Biochemist: The target is nucleoid-associated protein COY57_00490 from Bacteroidota, or possibly one domain of it: MFDKFLGKNLMGKMGEMQKQMEEMKQKLENISVIGEAENGKVKVVSNGNRMIRSITIDEDFKTSSSTSILQDAIILASNRALEQAERVEKSEMSHAAMGILPGLG

The starting binder is a nanobody, numbered sequentially along its chain: QVQLVESGGGLVQVGGSLRLSCVVSGSISSGYNIGWYRQAPGKRREMVADIITEDFINYAGSVKGRFTISRDNAKKTSYLQMNNVKPEDTGVYYCRLIDGNEYWGQGTQVTVSS

Where does it sit?

Structural biologist: Its CDR2 lies against the target's helical R87, V88, S91, E92 and H95, and CDR3 against strand residues including I34, E36, K43 and V45. CDR1 approaches target N30 to S32. All structures and binding effects here come from prediction, not laboratory measurement. This design is our initial reference; substitutions are always in the binder, and the residues they contact belong to the target.

Biochemist: Take G31N/D55L. G31 in CDR1 grazes N30, I31 and S32. D55 in CDR2 hydrogen-bonds to S91 through its backbone and rests on H95, near the like-charged E92. Is the mutant a stronger or weaker candidate?

Structural biologist: Weaker, the prediction suggests. N31 meets N30 and L55 lies against E92 and H95, but the S91 bond goes, as does binder I52's contact with V88. Leucine may suit this polar spot poorly, though N31 could also contribute.

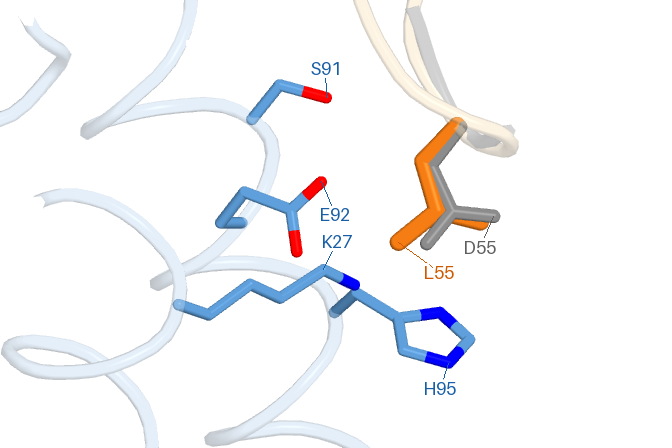
D55L near target S91, E92 and H95, with the old side chain gray, the new one orange and target residues blue. Dashes in these pictures mark polar contacts in a single prediction; the text follows the consensus of the predictions, so the two can differ.

Biochemist: Does S29T/G31N/T53H/D99N cost us binding? S29, G31 and D99 only skim the target's N30 to S32 stretch, while T53 in CDR2 packs against I31 and hydrogen-bonds to E92.

Structural biologist: Yes, the predicted loss is large, and no reliable pose emerges. Histidine may be too bulky for threonine's place, but the substitutions cannot be separated.

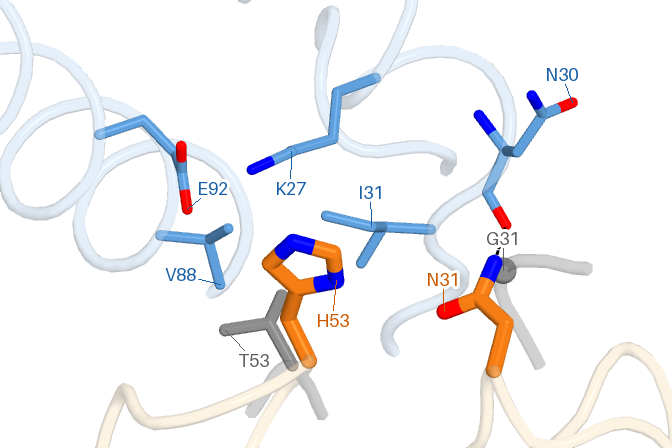
T53H and G31N with target N30, I31, V88 and E92.

Biochemist: In G31T/Y32K/G100D/E102D, the CDR1 residues start with only glancing contacts. In CDR3, G100's backbone bonds to S54, and E102 forms a salt bridge with K43, close to the acidic E36. Tighter or looser?

Structural biologist: Tighter, as modelled, so this becomes the reference. D100 keeps the S54 bond and pairs with R53, while binder D99 gains a backbone bond to S32. D102 retains K43 and touches I34, its shorter side chain perhaps escaping repulsion from E36. T31 and K32 make little contact, but no substitution earns sole credit.

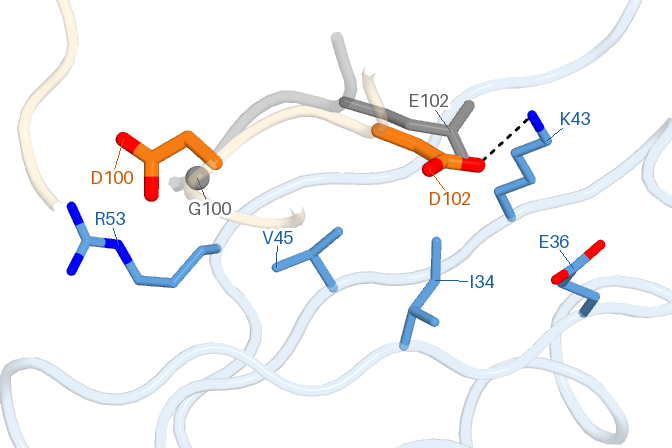
G100D and E102D with target I34, E36, K43 and R53.

Biochemist: Rate N58D/I98S/D100R/D102S as positive, negative or null for affinity. N58 has no stable partner, I98 in CDR3 lies on I34 and V45, and the aspartates pair with R53 and K43.

Structural biologist: Strongly negative in the prediction, without a dependable pose. Removing a hydrophobic side chain and both acids, while placing arginine near R53, probably undermines CDR3's grip.

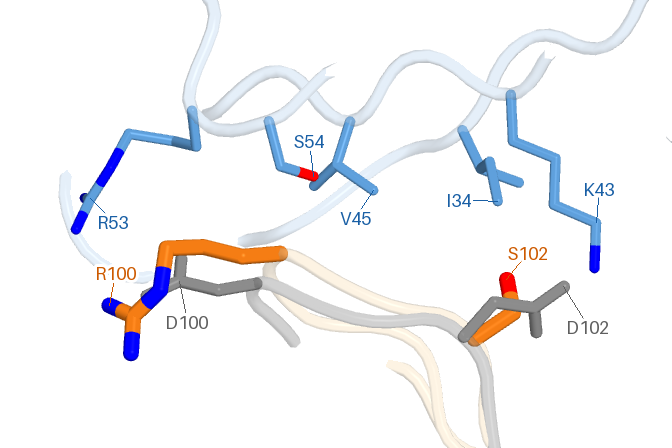
D102S and D100R laid onto the reference pose, with target I34, K43, R53 and S54.

Biochemist: E54 in CDR2 forms a salt bridge with K27, as D100 does with R53. Is my colleague right that E54L/D100Y binds more poorly than the reference?

Structural biologist: Yes, far more poorly by prediction, and its placement is uncertain. Neither replacement can pair with a positive charge, which may explain it.

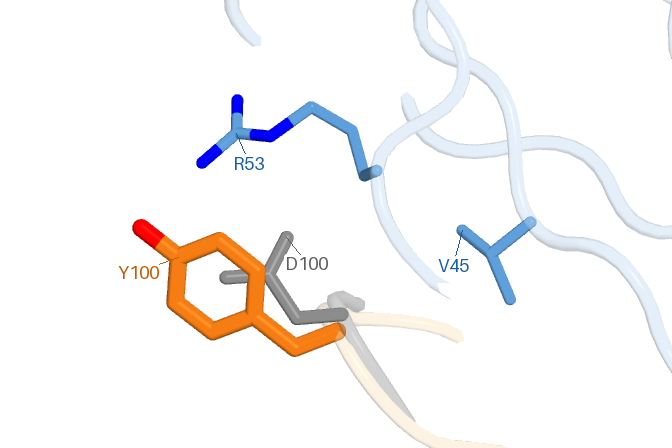
D100Y laid onto the reference pose, with target V45 and R53.

Biochemist: D102 touches I34 and pairs with K43. Would D102A make a stronger or weaker candidate?

Structural biologist: Weaker, according to the model. Alanine still touches K43 but loses the salt bridge and the I34 contact, and binder D100 lets go of R53. This single change suggests the carboxylate helps seat CDR3.

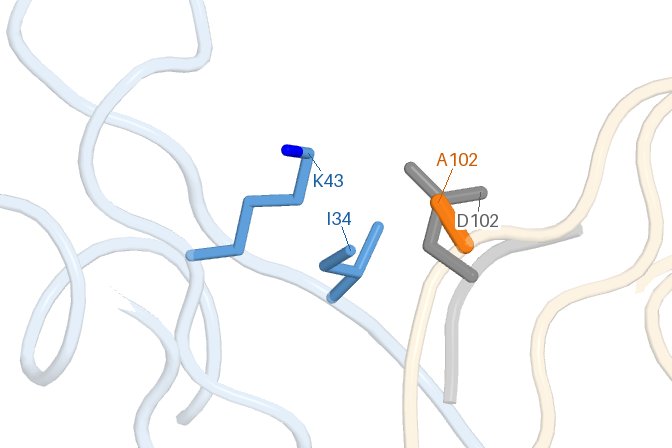
D102A with target I34 and K43.

Biochemist: Binder K32 merely brushes N30. Does K32L cost anything?

Structural biologist: No, predicted binding improves, and this is the new reference. Leucine has no lasting target contact, yet binder S30 now hydrogen-bonds to S32, and T31 bonds backbone to backbone with N30. Binder I98 trades V45 for V33, and the bridge from D100 to R53 disappears. I infer an indirect effect on how CDR1 settles.

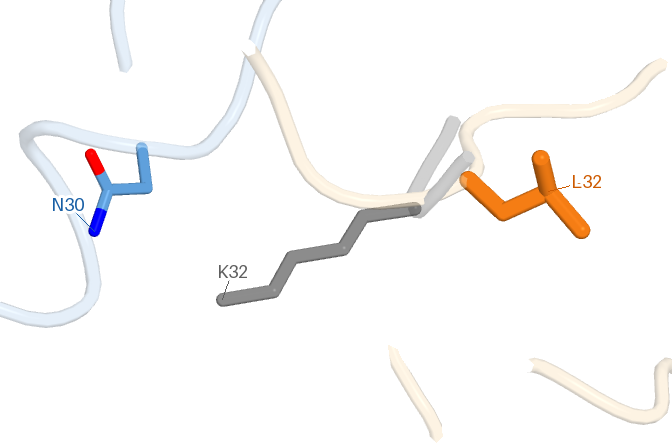
K32L with target N30.

Biochemist: I98 now rests on S32, V33 and I34. Tighter or looser after I98S?

Structural biologist: Much looser, the model says. Serine hydrogen-bonds to K43, and binder R44 and N58 pick up contacts with N39 and Q84. However, the new CDR1 bonds vanish, along with binder E54's bridge to K27. Isoleucine seems to be a hydrophobic anchor that supports the other loops too.

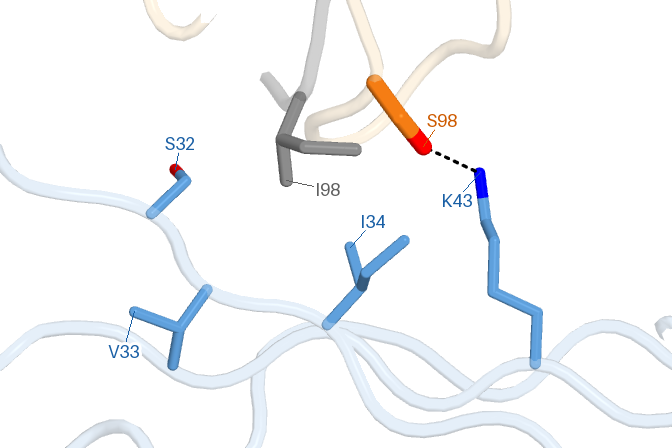
I98S with target S32, V33, I34 and K43.

Biochemist: How do you rate D55A/F56W/D99S/D100G? D55 contacts S91 and H95, and F56 in CDR2 covers R87, V88 and S91. The backbones of D99 and D100 bond to S32 and S54, respectively.

Structural biologist: Negative for predicted affinity. W56 reaches Q84 but leaves S91, A55 and S99 lose their backbone bonds, and G100 bonds to both S32 and S54. Binder S30, I52 and E54 also lose contacts. The larger ring might displace CDR2, though nothing isolates it.

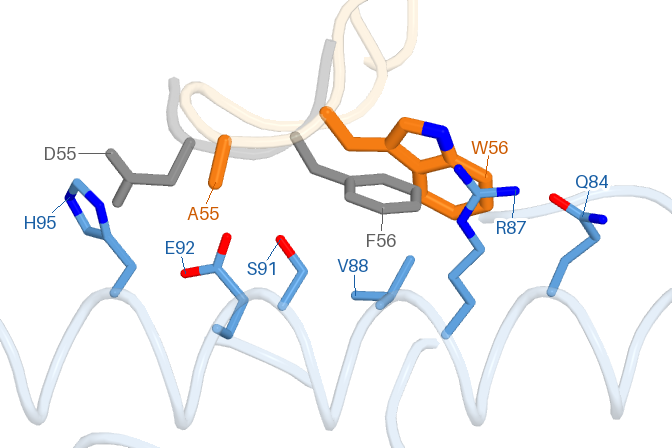
F56W and D55A with target Q84, R87, V88, S91 and H95.

Biochemist: Binder S30 hydrogen-bonds to S32, and T53 touches I31 and bonds to E92. My colleague expects S30D/T53D to bind more poorly. Is that so?

Structural biologist: Yes, it is predicted to be far worse, with no trustworthy pose. Aspartate at 53 would put a negative charge beside E92, a plausible cause, although S30D may matter too.

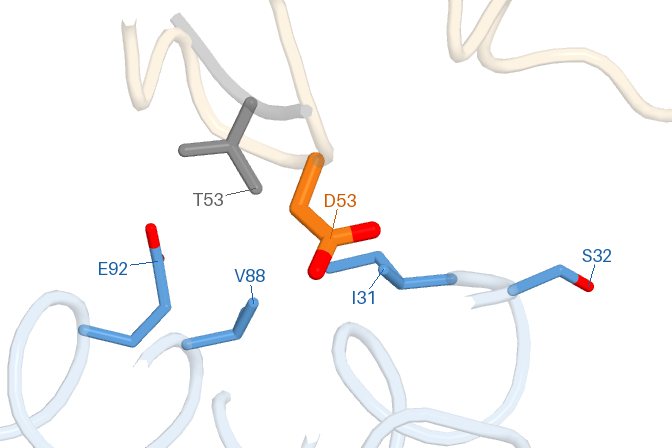
T53D laid onto the reference pose, with target I31, V88 and E92.

Biochemist: S30G/N33D changes both CDR1 residues that hydrogen-bond to S32, with N33 reaching its backbone. Stronger or weaker?

Structural biologist: Much weaker, computationally, and the complex has no settled arrangement. Glycine lacks the hydroxyl and aspartate lacks the amide donor, so both bonds may be forfeited.

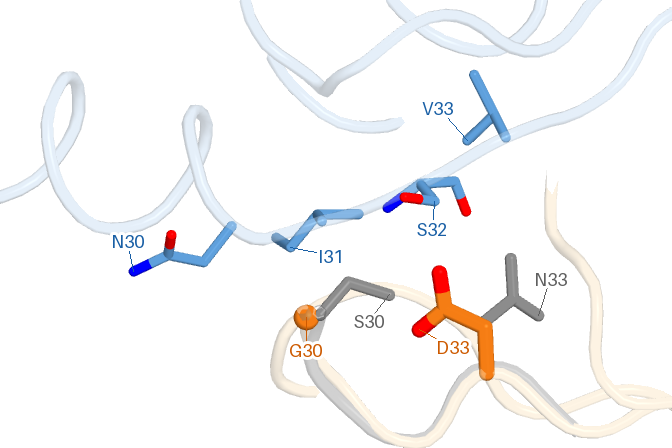
N33D and S30G laid onto the reference pose, with target N30 through V33.

Biochemist: Does N33Q/I52V cost binding? N33 has that bond to S32, and I52 in CDR2 leans on V88.

Structural biologist: Yes, predicted binding falls. Q33 preserves the bond and touches I31, V52 still meets V88, and binder T53 gains K27. Binder S30 loses its bond, perhaps because the longer amide nudges CDR1, but the contacts explain little.

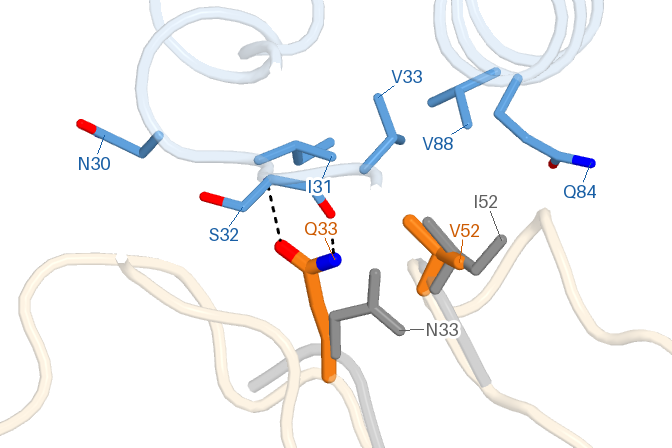
N33Q and I52V with target I31, S32 and V88.

Biochemist: Tighter or looser with D55Y/I98S? D55 sits by S91, E92 and H95, and I98 on S32 through I34.

Structural biologist: Far looser in the model. Y55 keeps the S91 backbone bond and the H95 contact, while S98 bonds to K43. Binder S30, T31 and E54 lose their bonds just as with I98S alone, so that substitution probably suffices, and tyrosine offers no rescue.

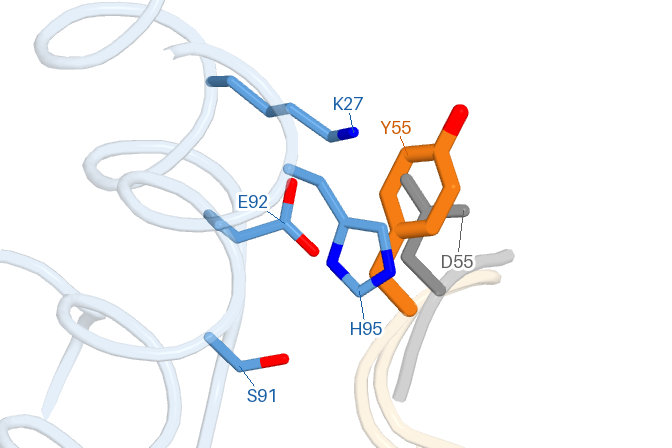
D55Y with target S91, E92 and H95.

Biochemist: Rate N33L/F56Y/N101R/D102E. N33 bonds to S32, F56 spans R87, V88 and S91, N101 in CDR3 skims V45 and T56, and D102 meets I34 and K43.

Structural biologist: Strongly negative for computed affinity. L33 loses the hydrogen bond, Y56 leaves R87, and R101 only grazes V45. E102 keeps K43 but leaves I34 and comes near E36. The lost bond and renewed repulsion may add up.

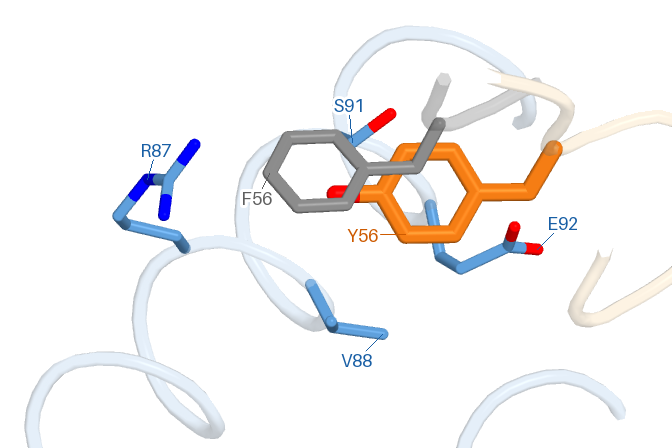
F56Y with target R87, V88 and S91.

Biochemist: My colleague thinks T53S/E54K/D100Q/D102E binds more poorly. T53 meets I31 and E92, E54 pairs with K27, D100's backbone bonds to S54, and D102 pairs with K43. Do you agree?

Structural biologist: Yes, the predicted drop is large. S53 retains the E92 bond but loses its packing, and K54 finds no steady partner. Q100 holds S54, while E102 keeps K43 and again approaches E36. Reversing the charge beside K27 could hurt, as could losing threonine's methyl group.

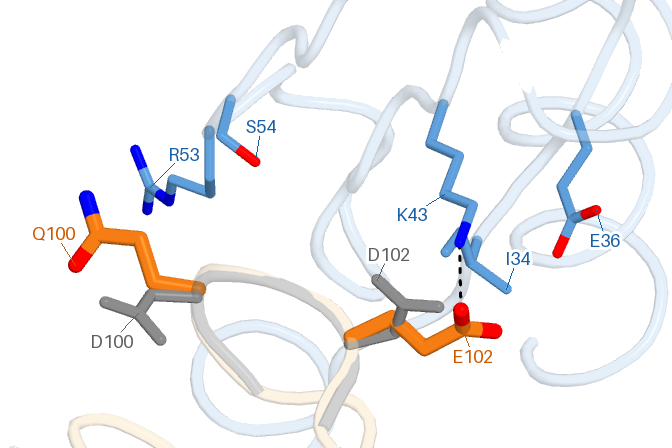
D102E and D100Q with target I34, E36, K43 and S54.

Biochemist: Is D55S/N101I stronger or weaker? D55 contacts S91 and H95 beside E92's like charge, and N101 lightly touches V45 and T56.

Structural biologist: Stronger by prediction, and it becomes the reference. S55 keeps the backbone bond and the H95 contact while adding hydrogen bonds to S91 and E92. I101 remains peripheral, and binder I98 regains V45. Exchanging repulsion for hydrogen bonding is a likely reason, though I101 may share the credit.

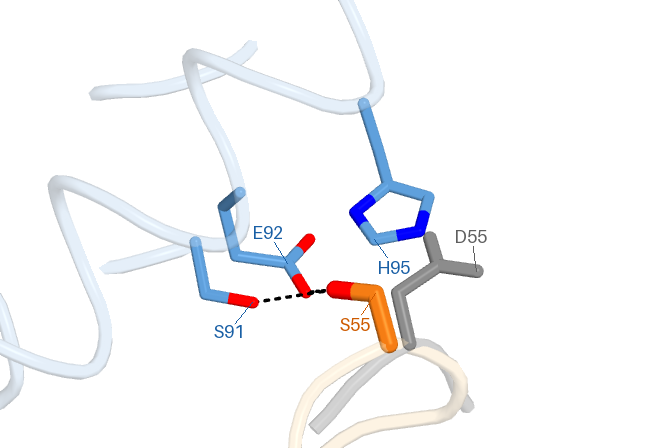
D55S with target S91, E92 and H95.

Biochemist: Does T53I/D100G cost us? T53 packs on I31 and bonds to E92, and D100's backbone bonds to S54.

Structural biologist: Yes, heavily in the prediction, which gives no convincing pose. Glycine at 100 has kept the S54 bond before, so I suspect isoleucine, which has no hydroxyl to offer E92.

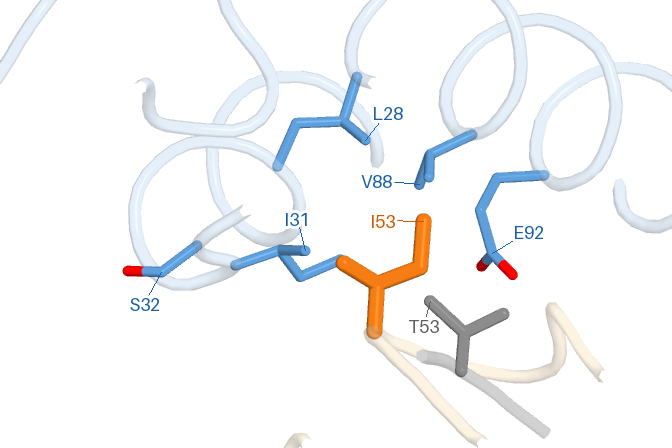
T53I laid onto the reference pose, with target I31, V88 and E92.

Biochemist: Tighter or looser after S30D/I52L/R96N/I98V? S30 bonds to S32, and I52 touches V88. R96 in CDR3 lies on I34 and pairs with E36, near K43, while I98 covers S32 through I34 and V45.

Structural biologist: Predicted much looser, with no firm placement. Giving up the E36 salt bridge while shrinking the anchor may be too much, but individual effects are unresolved.

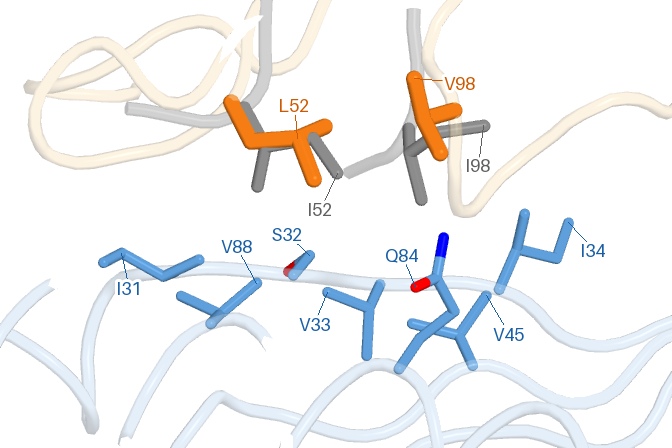
I98V and I52L laid onto the reference pose, with target V33, I34, V45 and V88.

Biochemist: Which design comes out best?

Structural biologist: The one carrying G31T/Y32L/D55S/G100D/N101I/E102D. It has a confidently modelled interface and is predicted to bind far better than the start: QVQLVESGGGLVQVGGSLRLSCVVSGSISSTLNIGWYRQAPGKRREMVADIITESFINYAGSVKGRFTISRDNAKKTSYLQMNNVKPEDTGVYYCRLIDDIDYWGQGTQVTVSS

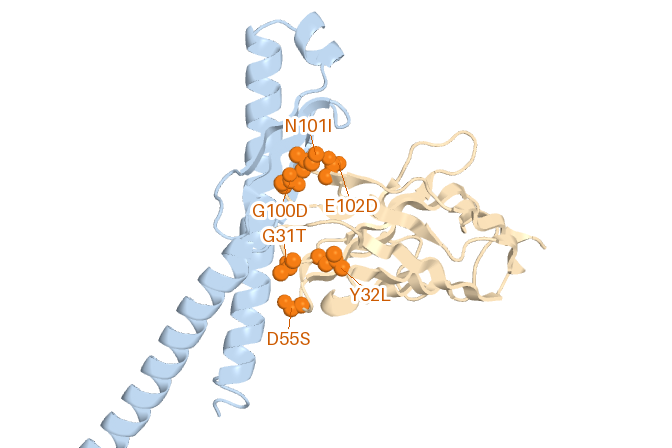
The final complex, with the target pale blue, the binder pale orange and side chains that differ from the start as orange spheres.

Biochemist: What does this target want from a binder?

Structural biologist: The predictions favor isoleucine at binder 98 over the target's V33, I34 and V45, flanked by R96 for E36 and a short acid at 102 for K43. Single substitutions support I98 and D102, and also leucine over lysine at 32, apparently acting indirectly.

The rest is inferred from contacts and combined changes. Binder S30, T31 and N33 hydrogen-bond along target N30 to S32, and the backbones of D99 and D100 hold S32 and S54. The helix seems to suit small hydroxyl side chains at binder 53 and 55, facing S91 and E92, with I52 and F56 covering V88.

The predictions argue against serine at binder 98, losing the acid at 102 or the hydroxyl at 53, removing the amide donor at 33, and placing acids close to the target's E36 or E92.